The starting design is an antibody Fv directed at an HPP family protein from Bradyrhizobium. All structures and binding changes here come from computational prediction, with nothing measured in the lab.

Target: MYEFLQETVANNMTKSARSVAPEMTVGDLYRLFARDDYDAYPVLRDDVVVGFVTKLDALKTFAFTPDQMLPHYADRMGTTVDEIMSSEVIAVEPDVNLQRVLQLMVANRLKSLPVIDRYHHLLGIIAREDVMRALARCTKRQAPSFVPCETARRLRLV

Starting design: VH: EVQLVQSGAEVKEPGSSVKVSCKASGGTFRKYYISWVRQAPGQGLEWMGVIIPRSGFTNYAQKFQGRVTITADESTTTVYMELSSLRSDDTALYYCARDERKSEEGYSYYSGFDPWGQGTLVTVSS VL: AIRMTQSPSSLSASVGDRVTITCRASQSIRRDLNWYQQKPGKAPKVLIYGADNLESGVPSRFSGSGSGTDFTLTISRLQPEDFATYYCQQDETYDSSFGGGTKVEIK

This is the structural model for those sequences.
């Protein structure tokens, strides 16, 4: 637990952040989600983070379509990322500790946050799984050596 | 075409430091992500650290934390790797490499280390 | 750091053979795995990125597969120029660790 409080974004983030442009169509975005094992993409314009788009954002394009007929469906696939993305982006810098990231995730119900430099260029993504992995690592080092075992009444617990 | 040219071979005493340079040409230097990788004789590849010159962001392998420092000079388009408190098992060929990003139709991703520098042999002897 | 376990460490094969090299990550790296070829006295050269994408100029006899923790490099018909050492590399985190390498030798 104490070691977790010293963990930073820089040492736990995913560097292989993939990104999309605001002009990408939802059709192309949907193809990327089907291929890649990501739940969201940062949206970049001129290397600067301007938005964040999720699988749910893409699926909302079709959630209230009254039918599945091709002409209406094809119009939905031509919608662009900038039309569906979250433009109010919560992001962190790499020196932020994971406790703060966890607070942001809980307070804002976020699964992941883009990691940015001071010029708002993308450095990576920090996700719940990254925080969970760091917490498990820190807890594992501290806990297993001292868990009492009910081996015998005669023995002292250590 | 992006090229990385490294400084020449060095022979060092144990306990000293070495600073290897990696000069980049072609492309836009501030957009480069530069990693350092070493290879001891007859051994595999060992990642040491990375720098992103435009942000000053660095990250180091735990094994080298406290001994390695990677810096960049945008005016000379040169990255430096300094390894201190040298030991005989630091004898290796030291590479710099660009961590390449590709962008296709608005989709950007990492595509491996390309190009690599030619390597700098550092020999640590008494 | 993510540990990359590569096997076998060496193998002997003949020209025309099908060669398979495996790489296992200590945790999921999704599809963020690269394969490199290194010949003696040369810097490594990227063959495959993102598990299965062939780098430009690399012959089609090279292929990659896998996701999560288990990955495979396949050479379908080994050629004389393919005798080299091969490395996998995880590209999920900034501490981009390499596998131990596989030396492919002439039988």
């Amino acid at each position: 637990m104490y070691e977790f409080l010293q963990e930073t974004v820089a040492n736990n983030m995913t560097k292989s952040a993939r990104s999309v442009a605001p002009e990408m169509t939802v059709g192309d975005l949907y193809r990327l989600f089907a291929r890649d094992d990501y739940d969201a993409y940062p949206v970049l314009r001129d290397d600067v983070v301007v938005g964040f788009v999720t699988k749910l954002d893409a699926l909302k394009t079709f959630a209230f379509t009254p039918d599945q007929m091709l002409p209406h469906y094809a119009d939905r696939m031509g919608t662009t990322v900038d039309e569906i993305m979250s433009s109010e982006v919560i992001a962190v810098e790499p020196d932020v500790n994971l406790q703060r990231v966890l607070q942001l995730m809980v307070a804002n119900r976020l699964k992941s946050l883009p990691v940015i430099d001071r010029y708002h260029h993308l450095l990576g993504i920090i996700a719940r799984e990254d925080v969970m992995r760091a917490l498990a690592r820190c807890t594992k080092r501290q806990a297993p050596s001292f868990v009492p075992c009910e081996t015998a009444r005669r023995l002292r617990l250590v | 075409e992006v090229q990385l040219v490294q400084s020449g071979a060095e022979v060092k005493e144990p306990g000293s430091s070495v600073k290897v340079s990696c000069k980049a040409s072609g492309g836009t230097f501030r957009k480069y992500y530069i990693s350092w990788v070493r290879q001891a004789p007859g051994q595999g590849l060992e990642w040491m650290g990375v720098i992103i010159p435009r942000s000053g962001f660095t990250n180091y392998a735990q094994k080298f934390q406290g001994r390695v420092t990677i810096t960049a000079d945008e005016s000379t388009t040169t990255v430096y790797m300094e390894l201190s408190s040298l030991r005989s098992d630091d004898t290796a060929l030291y590479y710099c490499a660009r961590d390449e990003r590709k962008s296709e139709e608005g989709y950007s991703y990492y595509s491996g280390f390309d190009p690599w520098g030619q390597g700098t042999l550092v020999t640590v002897s008494s | 750091a993510i540990r990359m376990t590569q096997s076998p460490s060496s193998l002997s094969a003949s020209v025309g053979d099908r060669v398979t090299i495996t790489c296992r990550a200590s945790q999921s790296i999704r599809r963020d795995l690269n394969w490199y070829q290194q010949k003696p006295g040369k810097a490594p050269k990227v063959l495959i990125y993102g598990a299965d994408n062939l780098e430009s100029g690399v012959p089609s006899r090279f292929s990659g597969s896998g996701s999560g923790t288990d990955f495979t490099l396949t050479i379908s018909r080994l050629q004389p120029e393919d005798f080299a050492t091969y490395y996998c590399q995880q590209d999920e985190t900034y501490d981009s660790s390499f596998g131990g390498g596989t030396k492919v030798e002439i039988k």

Heavy and light chain residues carry the prefixes H: and L:, target residues carry none, and numbering is sequential along each chain. CDR-H3 and CDR-L3 lie along the target loop from Met13 to Ala21, where H:Asp99 and L:Asp91 form salt bridges with Lys15 and L:Asp32 pairs with Arg18. CDR-H2 reaches Ala10, Pro94 and His121. Each variant is built on the incumbent, the best design so far, and compared with it.

What is the predicted binding outcome of L:Tyr94 to Trp?

Result: No meaningful shift. The larger ring in CDR-L3 still packs on Met13 and Lys15 and hydrogen-bonds to the Leu123 backbone, though it stops packing on Leu123. Either aromatic seems to serve, and Tyr stays.

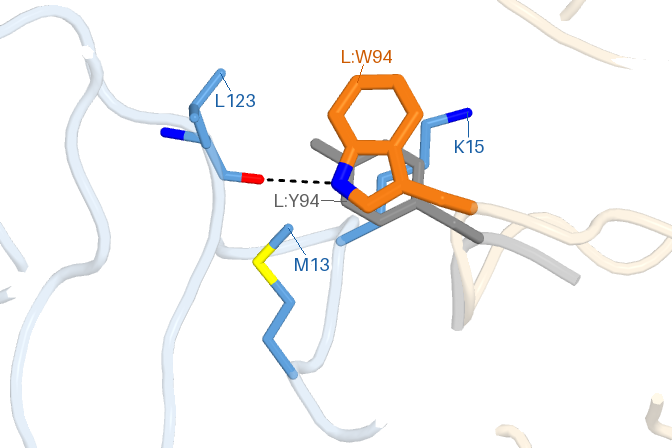
L:Tyr94 to Trp beside Met13, Lys15 and Leu123, with the old side chain gray, the new one orange and target residues blue. Throughout, dashed lines are the polar contacts of just the one model drawn; a bond that most other predictions lack is treated as absent in the text.

Estimate whether H:Tyr109 to His improves, impairs or maintains binding.

Result: Likely maintains. Tyr in this CDR-H3 position packs on Arg18, whereas the smaller His only grazes it. That packing appears dispensable, but the edit is not adopted.

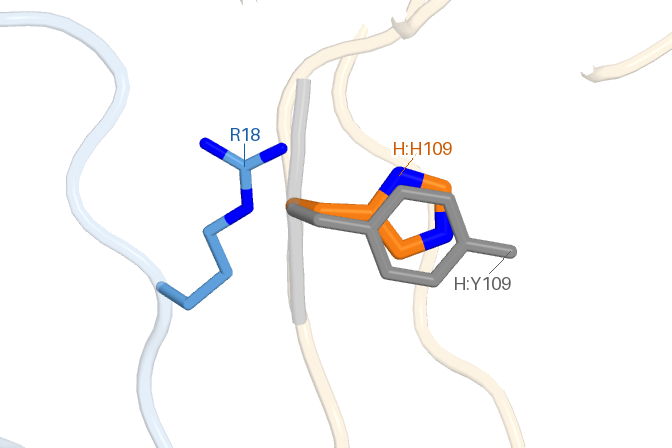
H:Tyr109 to His near Arg18.

If the incumbent acquires H:Phe57 to Ile, which way would predicted binding move?

Result: Downward, most likely. This CDR-H2 ring rests on Ala10, Met13 and Pro94, and Ile leaves them for Leu157. The H:Arg54 salt bridge to Asp47 also goes. The nonpolar patch probably suits a broad, flat ring better than a short branched chain.

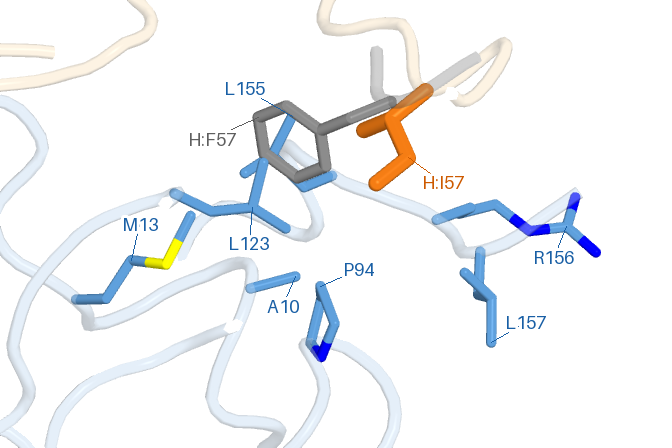
H:Phe57 to Ile with Ala10, Met13, Pro94 and Leu157.

Would H:Tyr107 to Phe with H:Ser108 to Ala tighten or loosen the modelled grip?

Result: Loosen it greatly. In the incumbent's CDR-H3, H:Tyr107 hydrogen-bonds to Arg18, Arg35 and Asp36 and packs on Arg18 and Leu32, while H:Ser108 pairs backbones with Ser19. The variant cannot be placed reliably on the target. Losing the tyrosine hydroxyl is a plausible cause, but the edits are not separated.

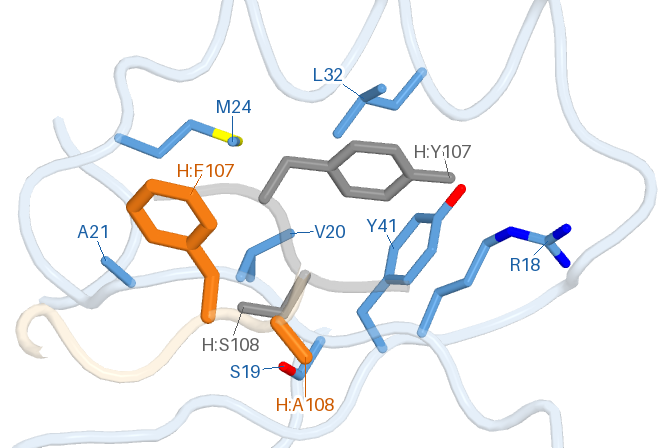
H:Tyr107 to Phe and H:Ser108 to Ala, laid onto the earlier pose near Arg18, Ser19 and Leu32.

Is H:Ile52 to Asn expected to make the binder stick better?

Result: No, predicted binding stays roughly where it was. Both side chains merely brush Leu123 from CDR-H2, so a polar replacement probably has little to disturb. The starting design remains the incumbent.

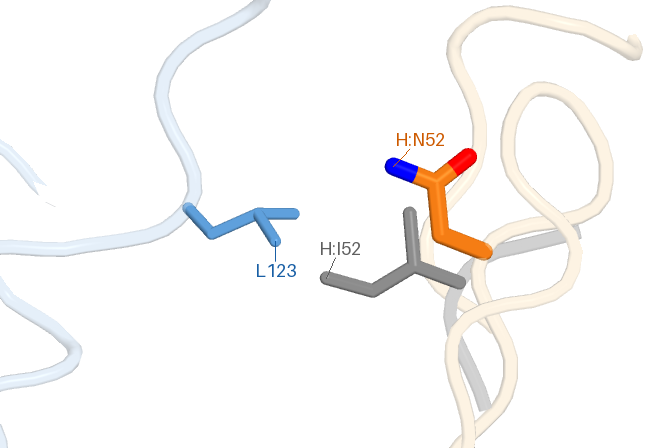
H:Ile52 to Asn near Leu123.

Sort H:Ser108 to Tyr by its prediction: stronger binder, weaker binder or no change.

Result: Stronger binder. The backbone hydrogen bond with Ser19 survives, and the ring adds packing on Ser19, Val20, Ala21 and Leu44. It seems to cover a largely nonpolar surface that Ser is too small to use. This variant becomes the incumbent.

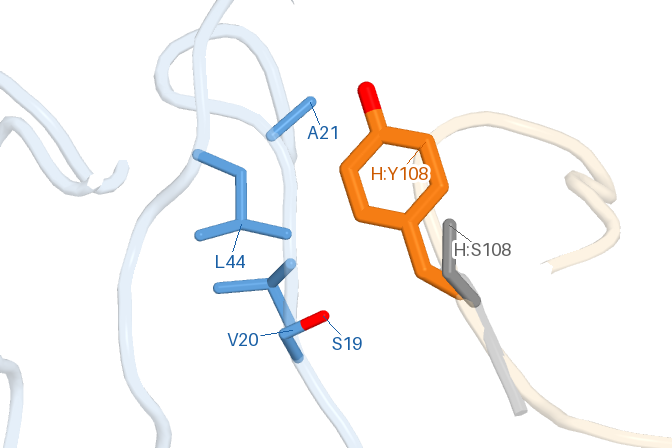
H:Ser108 to Tyr with Ser19, Val20, Ala21 and Leu44.

What does L:Thr93 to Gln do to predicted binding?

Result: A large reduction. Thr makes only glancing contact with Met13 and Lys15, yet with Gln no dependable binding position emerges. The contacts do not explain this. The compact, branched Thr may help shape CDR-L3, whose neighbouring residues hold the target loop.

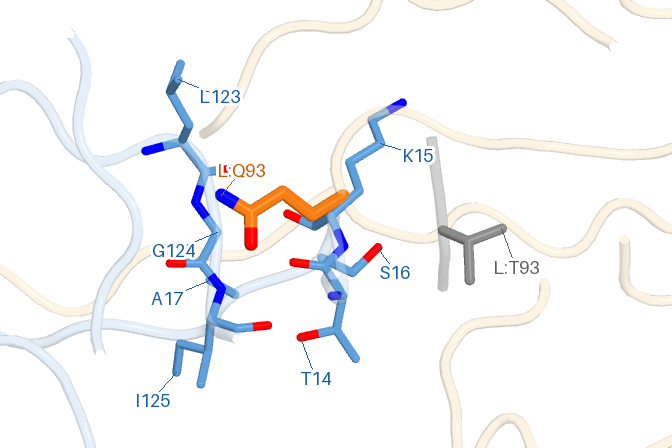
L:Thr93 to Gln, laid onto the earlier pose near Thr14, Lys15 and Leu123.

Estimate whether L:Glu92 to Leu with L:Asp95 to Glu improves, impairs or maintains binding.

Result: Likely improves. In CDR-L3, L:Leu92 keeps the backbone hydrogen bond with Lys15 but gives up packing on Thr14, and position 95 has no lasting target contact either way. Elsewhere, H:Arg54 gains packing on Asp47. These changes do not clearly explain the gain, and neither edit can be credited alone. Both pass into the new incumbent.

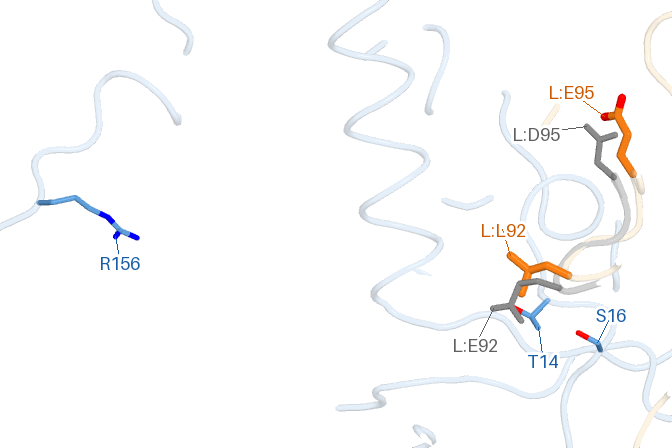
L:Glu92 to Leu and L:Asp95 to Glu with Thr14, Ser16 and Arg156.

Suppose the incumbent gains H:Pro53 to Ile and H:Glu105 to Ser. Where would predicted binding go?

Result: Downward, most likely. Position 53 in CDR-H2 stays clear of the target, and position 105 in CDR-H3 only skims Met24 before and after. However, H:Arg101 loses its hold on Leu44 and the Leu122 backbone, and H:Tyr33 comes off Lys15. An indirect change in loop shape is possible, and the pair is dropped.

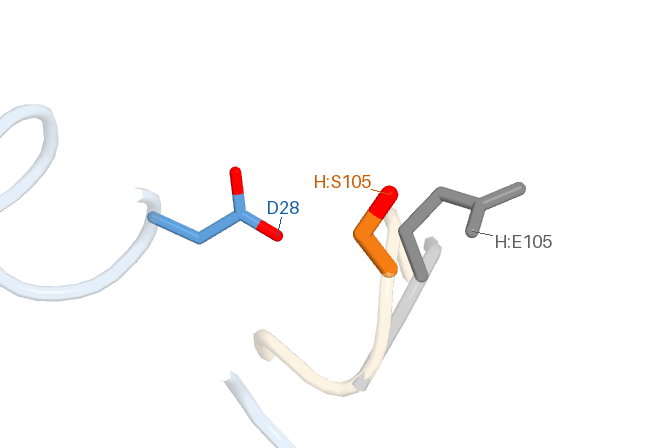
H:Glu105 to Ser near Asp28.

Would H:Arg101 to Val with L:Leu92 to Tyr tighten or loosen the predicted hold?

Result: Loosen it. From CDR-H3, Arg packs on Leu44, forms a salt bridge with Asp47 and hydrogen-bonds to the Leu122 backbone. Short, uncharged Val does none of this. L:Tyr92 adds packing on Thr14 and a hydrogen bond to Arg133, which may be too little compensation, though neither edit is tested alone.

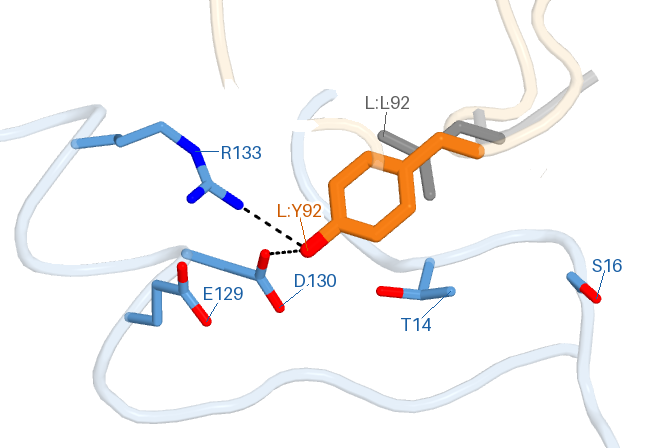
L:Leu92 to Tyr with Thr14 and Arg133.

Should H:Tyr108 to Leu make the binder stick better in the model?

Result: No, predicted binding gets worse. Leu retains the backbone bond with Ser19 but loses the packing on Ser19, Val20, Ala21 and Leu44, and H:Arg101 also slips off Leu44. Hydrophobicity alone seems insufficient without the ring's reach and flat face.

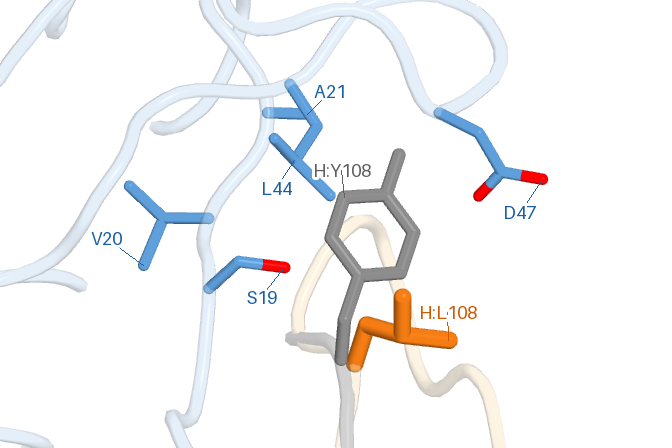
H:Tyr108 to Leu with Ser19, Val20, Ala21 and Leu44.

Classify the prediction for H:Arg54 to Trp with H:Tyr107 to Lys: stronger binder, weaker binder or no change.

Result: No change. The binder settles into a shifted pose. H:Trp54 packs on Asp117 in place of arginine's contacts with Asp47 and His121. H:Lys107 leaves Leu32, Arg35 and Asp36, packs on Ser16 and Arg18, and hydrogen-bonds to Tyr38 and the Ser16 backbone. The new contacts apparently offset the losses, and the incumbent stands.

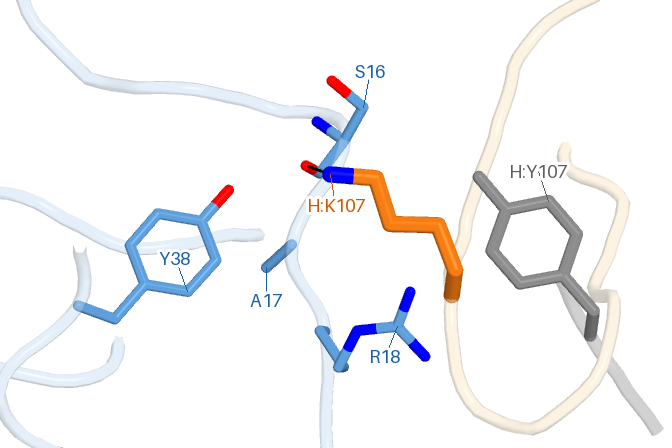
H:Tyr107 to Lys near Ser16, Arg18 and Tyr38, with the old binder laid onto the new pose.

What outcome is predicted for H:Gly106 to Ser with L:Asp32 to Gln?

Result: A large reduction. Position 106 in CDR-H3 loses its backbone hydrogen bond with Ala21. In CDR-L1, neutral Gln gives up the salt bridge with Arg18 and the hydrogen bond to Ser16. Lost charge pairing, lost glycine flexibility or both could be responsible.

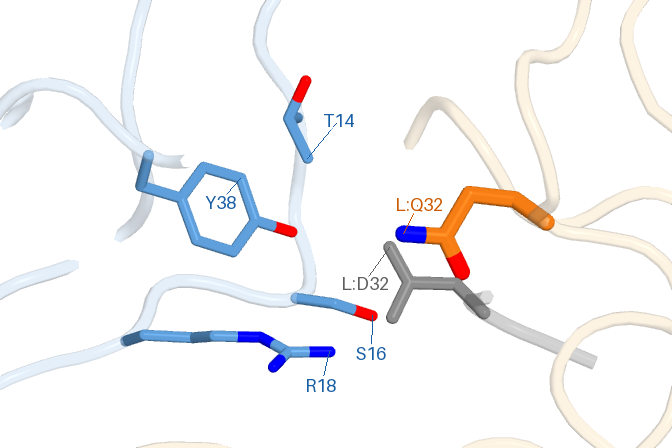
L:Asp32 to Gln with Thr14, Ser16, Arg18 and Tyr38.

Estimate whether H:Tyr107 to His with H:Tyr108 to Ser improves, impairs or maintains binding.

Result: Likely impairs. His packs on Met24 and Leu32 but lacks the hydrogen bonds to Arg18, Arg35 and Asp36. Ser bonds with Ser19 but leaves Val20, Ala21 and Leu44 uncovered. Since Ser has already ranked below Tyr at 108, the cost of His itself is uncertain.

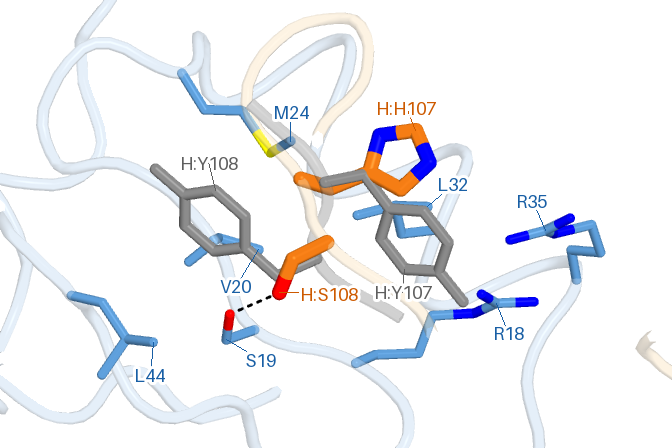
H:Tyr107 to His and H:Tyr108 to Ser with Arg18, Ser19, Leu32 and Leu44.

If the incumbent takes on H:Tyr107 to Ala, which way would predicted binding move?

Result: Sharply downward, most likely. Ala loses the tyrosine's hydrogen bonds and packing, making only faint contact with Ser19, Met24 and Leu32. This lone edit isolates the position and suggests that it needs a side chain long enough to reach polar partners.

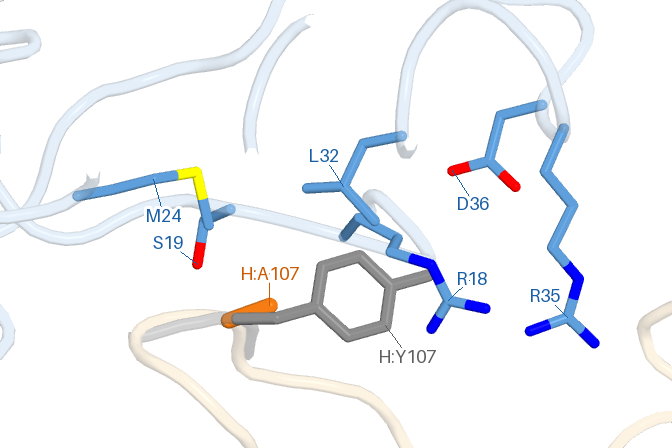
H:Tyr107 to Ala with Arg18, Leu32, Arg35 and Asp36.

Would H:Gly106 to Gln with H:Tyr110 to Lys tighten or loosen the computed grip?

Result: Loosen it greatly. The backbone bond with Ala21 is lost again. Farther along CDR-H3, Tyr packs on Lys15 and Ser16, whereas Lys finds no stable partner and may be repelled by Lys15. Both variants replacing H:Gly106 fare much worse, but each carries another edit.

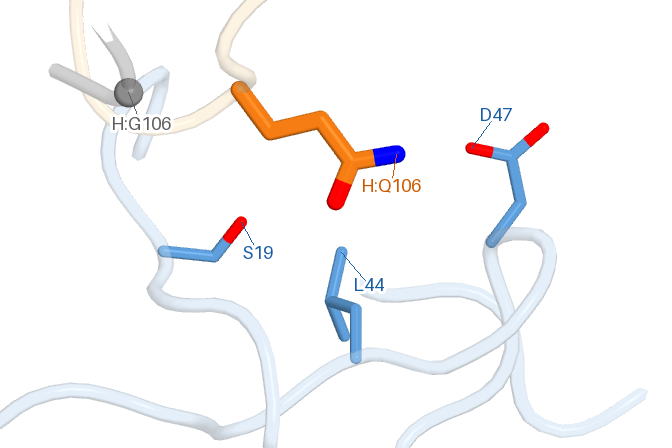
H:Gly106 to Gln near Ser19, Leu44 and Asp47, with the old binder laid onto the new pose.

Is H:Tyr107 to Gln with L:Asp91 to Leu expected to make the binder stick better?

Result: No, predicted binding gets worse. Gln keeps a hydrogen bond to Arg18 and packing on Leu32 but misses Arg35 and Asp36. In CDR-L3, Leu loses the salt bridge with Lys15 and the backbone hydrogen bond to Ser16. Either loss of polar contacts could contribute.

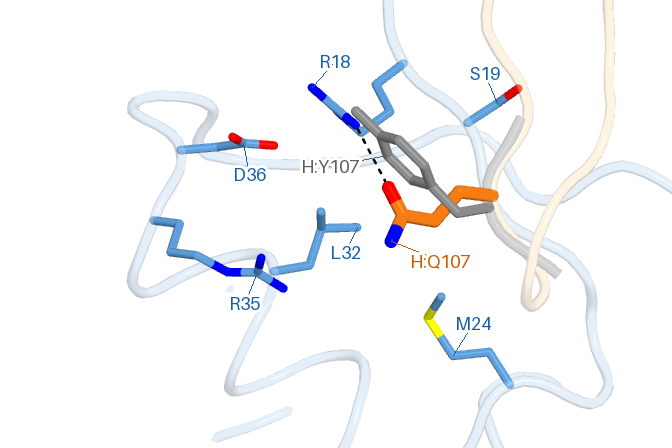
H:Tyr107 to Gln with Arg18, Leu32, Arg35 and Asp36.

The best design overall carries H:Ser108 to Tyr, L:Glu92 to Leu and L:Asp95 to Glu. It is predicted to bind better than the start, with a confidently modelled interface.

Final design: VH: EVQLVQSGAEVKEPGSSVKVSCKASGGTFRKYYISWVRQAPGQGLEWMGVIIPRSGFTNYAQKFQGRVTITADESTTTVYMELSSLRSDDTALYYCARDERKSEEGYYYYSGFDPWGQGTLVTVSS VL: AIRMTQSPSSLSASVGDRVTITCRASQSIRRDLNWYQQKPGKAPKVLIYGADNLESGVPSRFSGSGSGTDFTLTISRLQPEDFATYYCQQDLTYESSFGGGTKVEIK

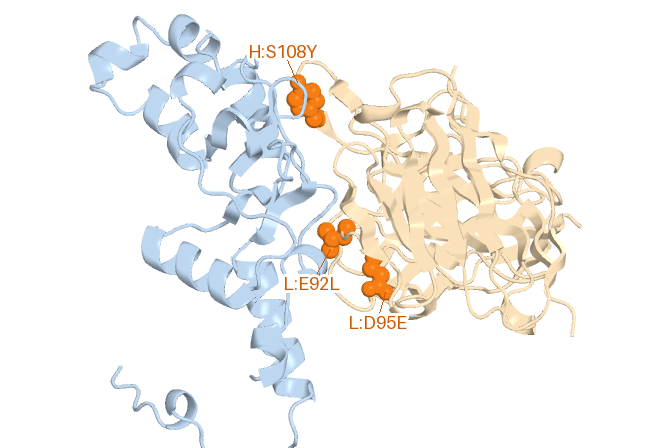
The whole final complex, with the target pale blue, the binder pale orange and side chains that differ from the start as orange spheres.

Against this target, the predictions favor aromatic side chains around the Met13 to Ala21 loop. H:Tyr108 covers Val20, Ala21 and Leu44, and H:Phe57 covers Ala10, Met13 and Pro94. H:Tyr107 combines packing on Leu32 with hydrogen bonds to Arg18, Arg35 and Asp36; the only replacement that keeps pace is Lys, alongside H:Trp54 in a shifted pose. L:Tyr94 can also be Trp, while positions H:52 and H:109 tolerate the changes tried.

With less certainty, because the edits come in pairs, the predictions favor acidic L:Asp91 and L:Asp32 opposite Lys15 and Arg18, basic H:Arg101 opposite Asp47, H:Tyr110 against Lys15, and H:Gly106 pairing backbones with Ala21. They argue against trading the rings at H:57, H:107 or H:108 for smaller aliphatic side chains, removing those charge pairs, or replacing L:Thr93 with Gln, however little that residue touches the target.